# Side-chain replacements in a minibinder against a cyanobacterial FHA domain-containing protein

The target was an FHA domain-containing protein from unclassified Cyanobacteriota.

Target sequence: MITVTLLHPTQPVTVQTWSFDTKLTIAIGRATENDVVIYSPVVSRHHVEIQFTQTYWNLVNLGTNGTYIDGKLIQEISVTDGLIVRLARTGPRIQIYLDRPVETTPPLTLADWYNPPFGEGVTVSFEQ

Starting binder sequence: SNEEEEKDGDFTEEELENFGQMLKMMEEFLKSGGPNSPERERFLQQMYEEKKKIYEKQKAKKQ

Here is the predicted structure of the unmutated complex.
Amino acid sequence: MITVTLLHPTQPVTVQTWSFDTKLTIAIGRATENDVVIYSPVVSRHHVEIQFTQTYWNLVNLGTNGTYIDGKLIQEISVTDGLIVRLARTGPRIQIYLDRPVETTPPLTLADWYNPPFGEGVTVSFEQ
Amino acid sequence: SNEEEEKDGDFTEEELENFGQMLKMMEEFLKSGGPNSPERERFLQQMYEEKKKIYEKQKAKKQ
């Protein structure tokens, strides 16, 4: 199980959440075919891929503008619970959780099923 | 210079359509009361306004 959250640009708050229970490859980018779609002009159409490799999750940069951890450009890294990466140098941050969905509040809206077209246990919600 | 030099390109028509649907969902969530916290409501409203500006700018480029 893996959860991706989109963070507010300047505050330590989650804005949007995607939860995946059966997928072993999570594609992240601006293009609509990604599992996590990020609407930012500095984010590549296919920016990051998170892959389960047998016993751990691996994150790979595919984006032209790069992916950063604490201001350092990375190409590939093992995902740890709570990992934060920035998409492009000045782009949005995402945070990754490995054990179960982050429950900041119960999802009270139905936006989690409106993020098409994921079909494999995808849950998307706005932060309450 | 700025972030436009780092882009893979502007949004496609499909990307803009999907972005518009997400903005509509955000707007309807905010109209229905939004987050439980005034602080979170303010942050989400701010993000909505900023994303809407990006959307409108990208949409104008398609004309």

All structures and binding effects described here came from computation, and none was measured.

## The helices and the N-terminal loop

The first round combined F29E and R40L. Binder F29, in the first helix, lay against target F126 and Q128, while R40, in the second, only grazed target T105, E127 and Q128. As long as both replacements were included, the binder was predicted to fall far short of the starting design. No reliable bound arrangement emerged. A carboxylate would be a poor partner for the ring of target F126, although the effect of R40L could not be separated.

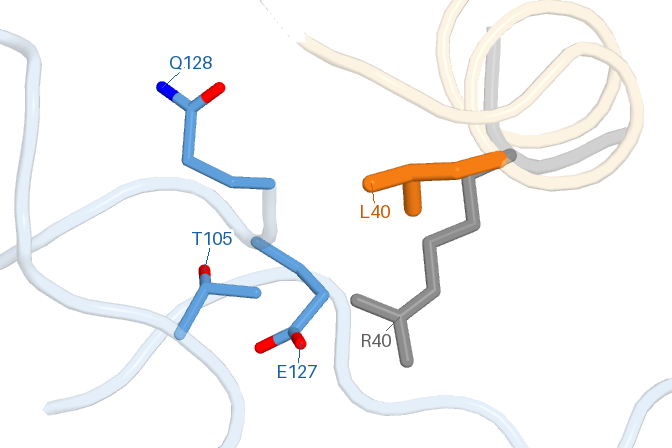
R40L, overlaid on the earlier pose, near target T105, E127 and Q128, with the old side chain gray, the new one orange and target residues blue. The close-ups each come from a single predicted structure, whose polar contacts are dashed; the text goes by what most predictions agree on, which may be fewer bonds.

Round 2 paired E14Y with F29T. Binder E14 rested on target T32 and hydrogen-bonded to it, and F29 covered target F126 and Q128. The variant was predicted to lose much of its affinity, and its placement was uncertain. Threonine offers far less nonpolar surface than phenylalanine, and tyrosine may have been too long to preserve the bond to T32.

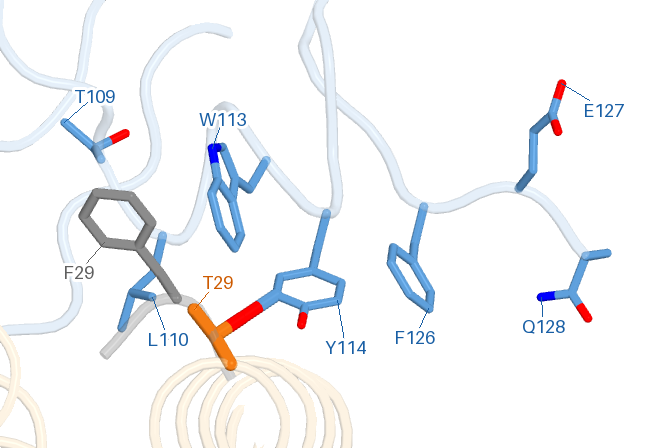
F29T near target W113, F126 and Q128.

Round 3 introduced D8Y and N18R. Binder D8, in the N-terminal loop, hydrogen-bonded to target S44 and T64, while N18 touched target T32 and bonded to Y39. When the binder took on this pair, its modelled engagement was severely impaired, leaving no dependable pose. Both replacements put bulky groups where short polar ones had fitted, and the arginine added positive charge to a helix facing target R30 and R45.

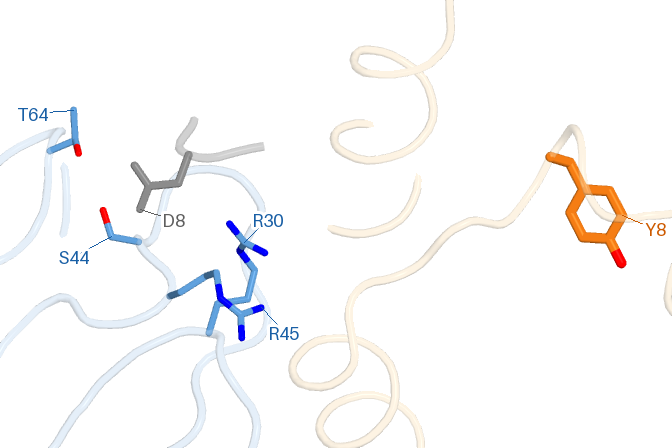
D8Y, overlaid on the earlier pose, near target R30, S44, R45 and T64.

In round 4, E14T altered the binder's partner for target T32, and R40K altered the residue skimming target T105, E127 and Q128. For predicted binding, the combination was strongly detrimental, and the binder could not be placed with confidence. Since lysine retained the charge at a marginal contact, the shortening of E14 seemed the likelier cause, though it was not tested alone.

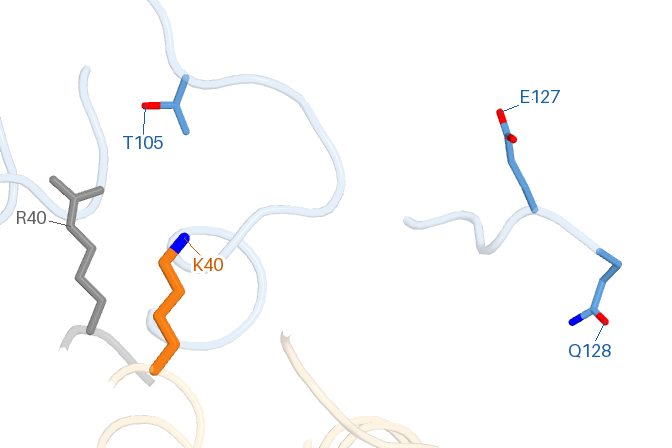
R40K near target T105, E127 and Q128.

Round 5 made E6L and F11Q. Binder E6 touched target N65 and bonded to it through the backbone, while F11 sat against target R30, Y39, S40 and P41. With these in place, the target was predicted to be engaged far worse than by the starting design. The model offered no trustworthy pose. Glutamine probably could not reproduce the broad contact of a flat ring, and leucine removed a polar side chain beside N65.

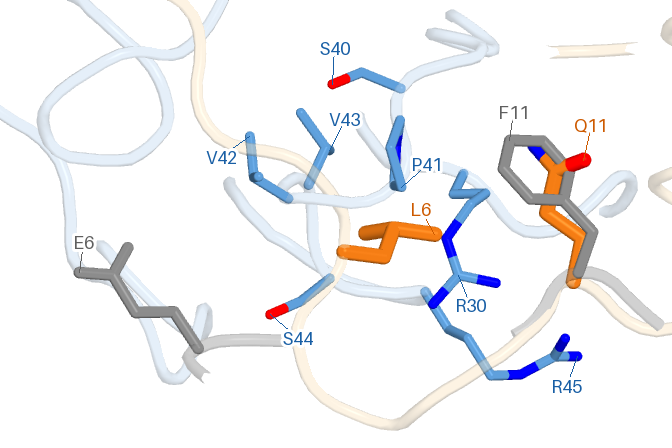
E6L and F11Q, overlaid on the earlier pose, near target R30, S40, P41, V42 and R45.

Round 6 combined N36E and F43W. Binder N36, between the helices, brushed target L108 and Q128, and F43 lay on target H8, Q11 and V13. With both included, the binder was expected to track the starting design closely, and neither was kept. E36 still skimmed Q128, while W43 retained Q11 and V13 but lost H8. The larger ring apparently found nothing more to cover on this partly polar patch.

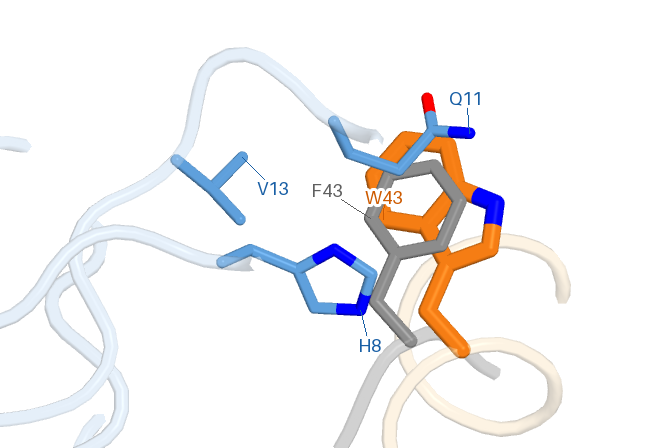
F43W near target H8, Q11 and V13.

## The loop and the first helix

Round 7 made the single replacement D8E, lengthening the binder side chain that bonded to target S44 and T64. The variant was predicted to gain affinity and became the best design so far. E8 gave up those bonds and settled against target P41. The backbone of binder G9 now bonded to that of P41, and the backbone of K7 to target N65, while binder M22 moved from target F126 to Y114. The extra methylene may have let the loop seat its main chain more favorably without changing its charge.

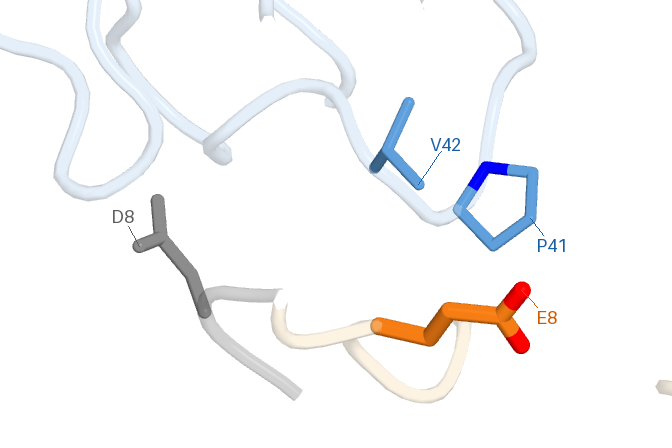
D8E near target P41 and V42, with the old binder overlaid on the new pose.

Round 8 added E3W and E15Y. Binder E3 had no persistent contact, whereas E15 lay against target R30, A31 and T32 and formed salt bridges with R30 and R45. On taking both, the binder's computed engagement was greatly impaired, and no convincing complex formed. The most plausible cause was that neutral tyrosine could not balance the arginines' charge.

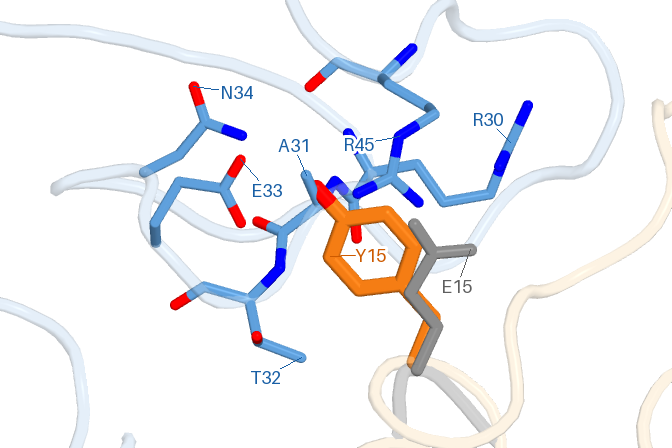
E15Y, overlaid on the earlier pose, near target R30, A31, T32 and R45.

Round 9 tested K7P alone, at the binder residue whose backbone bonded to target N65. For predicted binding, proline was highly detrimental in this design, and the pose became uncertain. Proline restricts the main chain and may have disfavored the loop shape this particular design needed, but the contacts did not establish a cause.

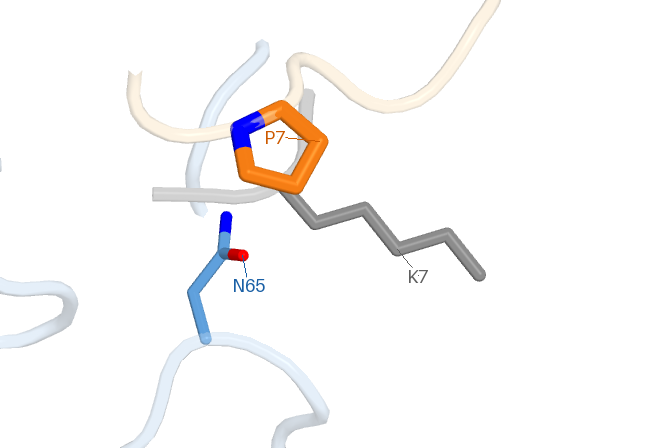
K7P beside target N65.

Round 10 made M22H, where the binder's methionine lay against target Y39 and Y114. With histidine in place, the target was predicted to be engaged worse than by the best design so far. H22 retained only Y39, and the binder shifted: its F29 reached target Y114, but E8 left target P41 and M25 left target W113 and Y114. In this setting, the shorter, stiffer side chain seemed unable to span the aromatic surface without displacing the helix.

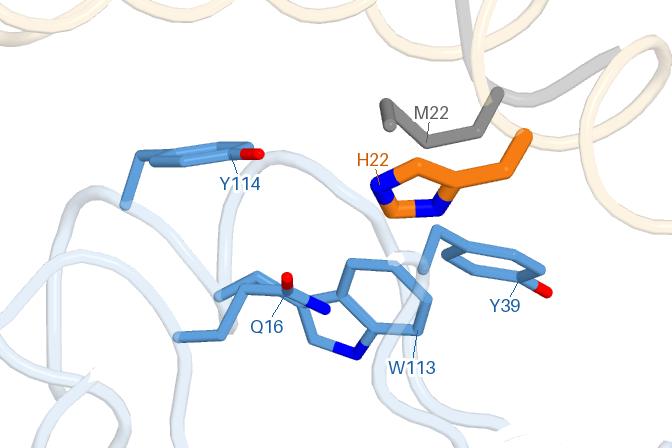
M22H near target Q16, Y39, W113 and Y114.

Round 11 brought together E4N, F11G and E15S. The backbone of binder E4 bonded to target R89, F11 covered target R30 and Y39 through P41, and E15 paired with target R30 and R45. As long as these were included, the binder was predicted to underperform the best design so far by a wide margin. No credible pose remained, probably because the ring and the salt bridges had been removed together.

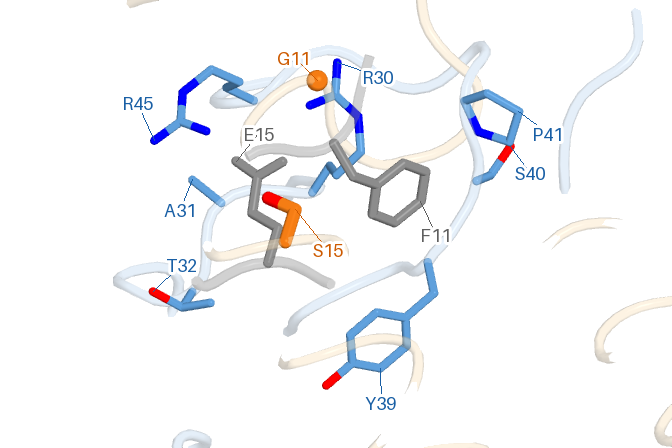
E15S and F11G, overlaid on the earlier pose, near target R30, Y39, P41 and R45.

## The second helix and the aromatic surface

Round 12 combined E5N, F43A and L44M. Binder E5 had no lasting contact, F43 now touched only target Q11, and L44 barely reached target L110. This variant was predicted to gain affinity, and all three replacements were carried forward. N5 remained free, A43 met target H8 and bonded to it through the backbone, and M44 reached target F126. Binder R40 also bonded to the backbone of target Q128, and M47 contacted target L6. Removing the ring may have let the helix approach while methionine supplied nonpolar reach, but no replacement could be credited individually.

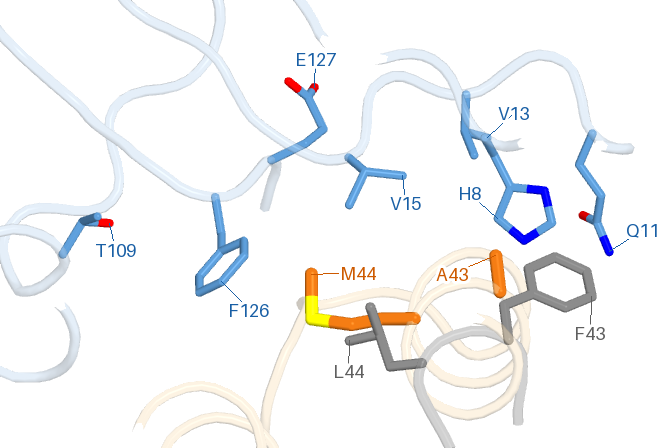
F43A and L44M near target H8, Q11, V15 and F126.

Round 13 revisited M22H, together with K51Y. Binder M22 by then touched only target Y39, and K51 hydrogen-bonded to the backbone of the same residue. When the binder took on both, its predicted engagement was enhanced, giving a new best design so far. H22 contacted Y39 and target F126, and Y51 leaned on Y39, although binder M47 lost target L6. Rings plausibly suited this aromatic surface. Because histidine alone had been unfavorable, its acceptance here may have depended on Y51 or the altered second helix.

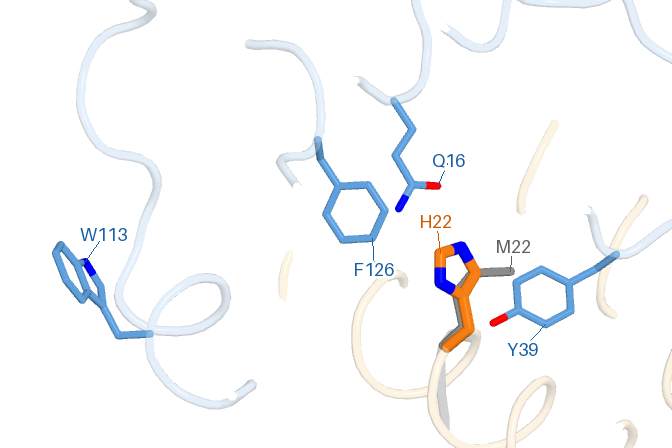
M22H near target Q16, Y39, W113 and F126.

Round 14 introduced F19W, E28M and M44Y. Binder F19 rested on target Y39, E28 had no regular partner, and M44 lay on target V15 and F126. For modelled binding, the set was strongly detrimental. W19 kept Y39, M28 stayed free, and Y44 retained its partners while adding hydrogen bonds to the backbones of target V15 and E127. However, binder E15 lost its packing against target R30, and N36 its bond to target Q128. The larger rings may have strained the fit, though the contacts hardly explained so large a decline.

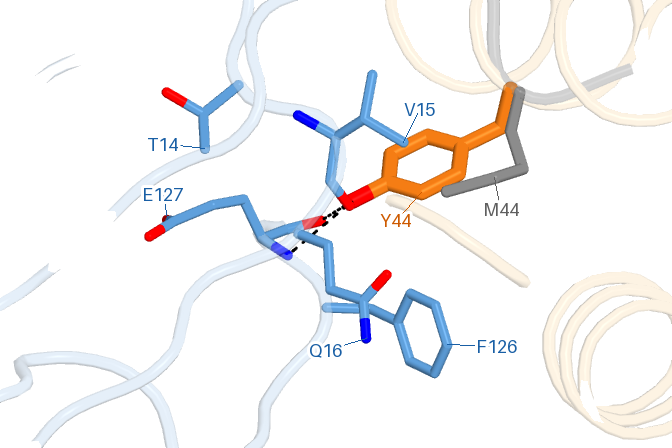
M44Y near target V15, Q16, F126 and E127.

Round 15 made F11E and F29E. Binder F11 occupied the surface formed by target R30, Y39, S40 and P41, and F29 touched target F126. With both glutamates in place, the target was predicted to be engaged far worse than by the best design so far, and no reliable arrangement was found. Even beside R30, a negative charge did not rescue the variant, which suggested that at least one site needed nonpolar surface.

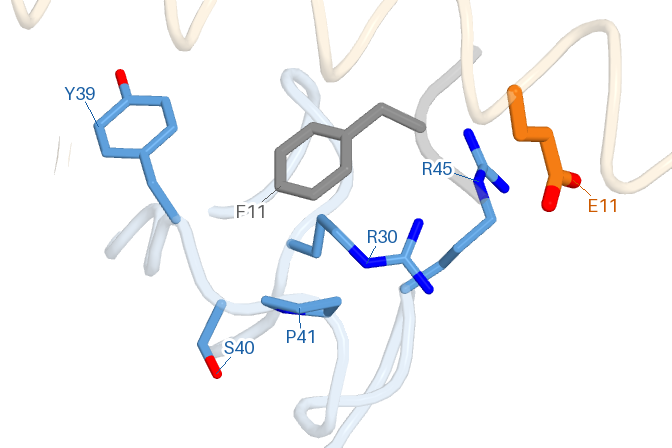
F11E, overlaid on the earlier pose, near target R30, Y39, S40 and P41.

## The loop and its neighboring contacts

Round 16 tested E6R alone. Binder E6 now nestled against target N65, A88, R89 and T90, hydrogen-bonding to the backbones of R89 and T90 and to the T90 side chain. As long as arginine was included, the binder was expected to lag far behind the best design so far. It had no dependable pose. A carboxylate can accept bonds from backbone amides and a hydroxyl, whereas arginine is a donor and would probably be repelled by R89.

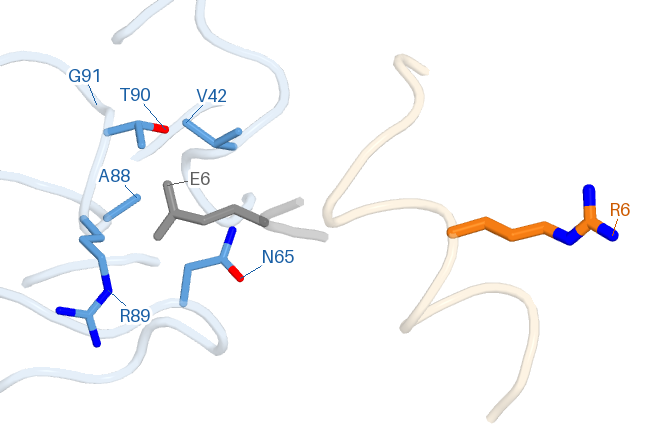
E6R, overlaid on the earlier pose, near target N65, A88, R89 and T90.

Round 17 combined E6S, E8G and E15K. These binder glutamates respectively bonded to target R89 and T90, touched target P41, and paired with target R30 and R45. The variant was predicted to lose a great deal of affinity and could not be positioned reliably. Serine was probably too short, glycine would loosen the loop, and lysine faced like charges, so any of the three could have contributed.

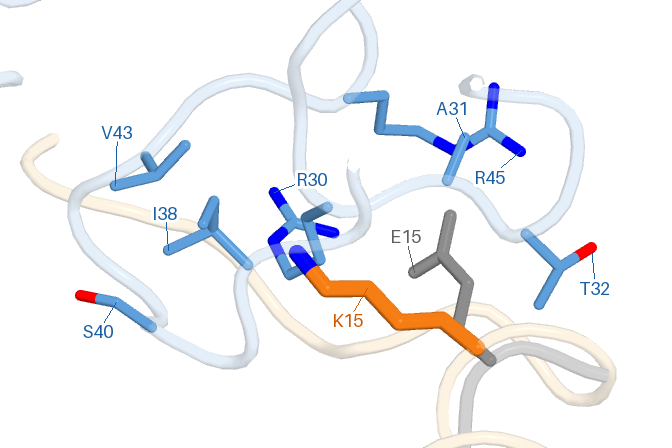
E15K, overlaid on the earlier pose, near target R30, A31, T32 and R45.

Round 18 paired K7E with F19L. Binder K7 bonded through its backbone to target N65, and F19 lay on target Y39. Once the binder took on both, its computed engagement was badly impaired and its placement doubtful. Leucine may have covered Y39 less well than a ring. Glutamate could in principle keep the backbone bond, but it added charge between the binder's E6 and E8.

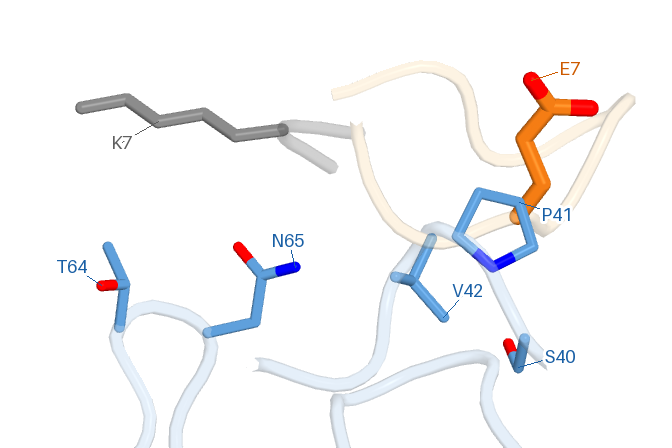
K7E, overlaid on the earlier pose, near target P41, V42, T64 and N65.

Round 19 returned to K7P, accompanied by M25A. Binder K7 still made its backbone bond to target N65, while M25 only grazed target N115 and F126. For predicted binding, the pair was beneficial, and both were kept. P7 preserved the N65 bond and A25 skimmed F126, although binder R40 lost its bond to the backbone of target Q128. Proline may have stiffened a suitable loop shape, and alanine favors helices. The contacts did not explain the contrast with round 9, which could have reflected M25A or the intervening replacements.

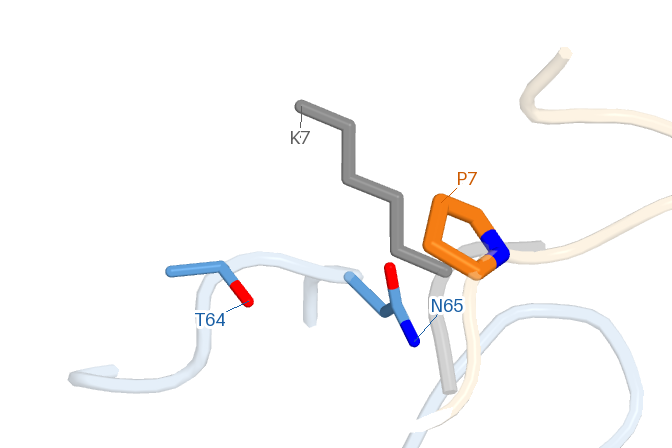
K7P near target T64 and N65.

## The assembled interface

The design from round 19 was the best overall and was predicted, with a confidently modelled interface, to bind far better than the start. It carried E5N, K7P, D8E, M22H, M25A, F43A, L44M and K51Y.

Final binder sequence: SNEENEPEGDFTEEELENFGQHLKAMEEFLKSGGPNSPERERAMQQMYEEYKKIYEKQKAKKQ

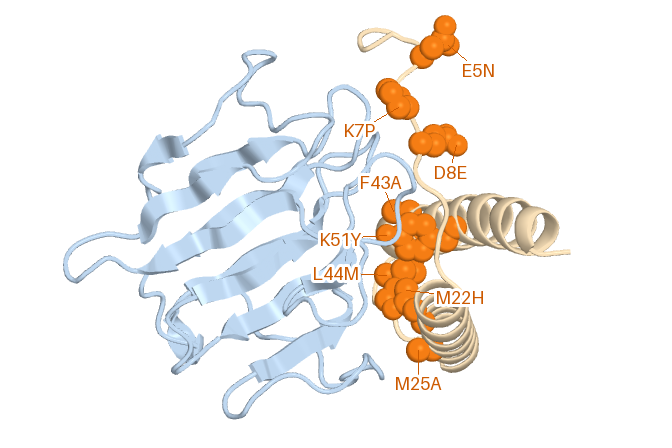
The whole final complex, with the target pale blue, the binder pale orange and side chains differing from the start as orange spheres.

The predictions favored an acidic binder loop with a well-seated backbone. The clearest evidence came from single replacements: glutamate was far preferable to arginine at binder position 6, beside target R89 and T90, and preferable to aspartate at position 8, beside target P41. Main-chain bonds from binder positions 7 and 9 to target N65 and P41 accompanied this arrangement.

Further along, the favored designs kept F11 against target R30 and Y39 through P41, E14 at target T32, and E15 between target R30 and R45. Binder N18, F19 and H22 surrounded target Y39, while M26 and F29 covered target W113 and F126. On the second helix, the predictions favored a small residue at position 43 near target H8, with flexible nonpolar methionines at 44 and 47 on target V15 and its surroundings. These preferences were less certain, since they rested largely on combined replacements or on contacts alone.

The predictions argued against positive charge facing the target's arginines, removal of the rings at binder positions 11 and 29, and extra bulk at 19 and 44 together. Proline at position 7 and histidine at 22 were favored only in combination with other changes, so neither could be assumed to transfer to another design.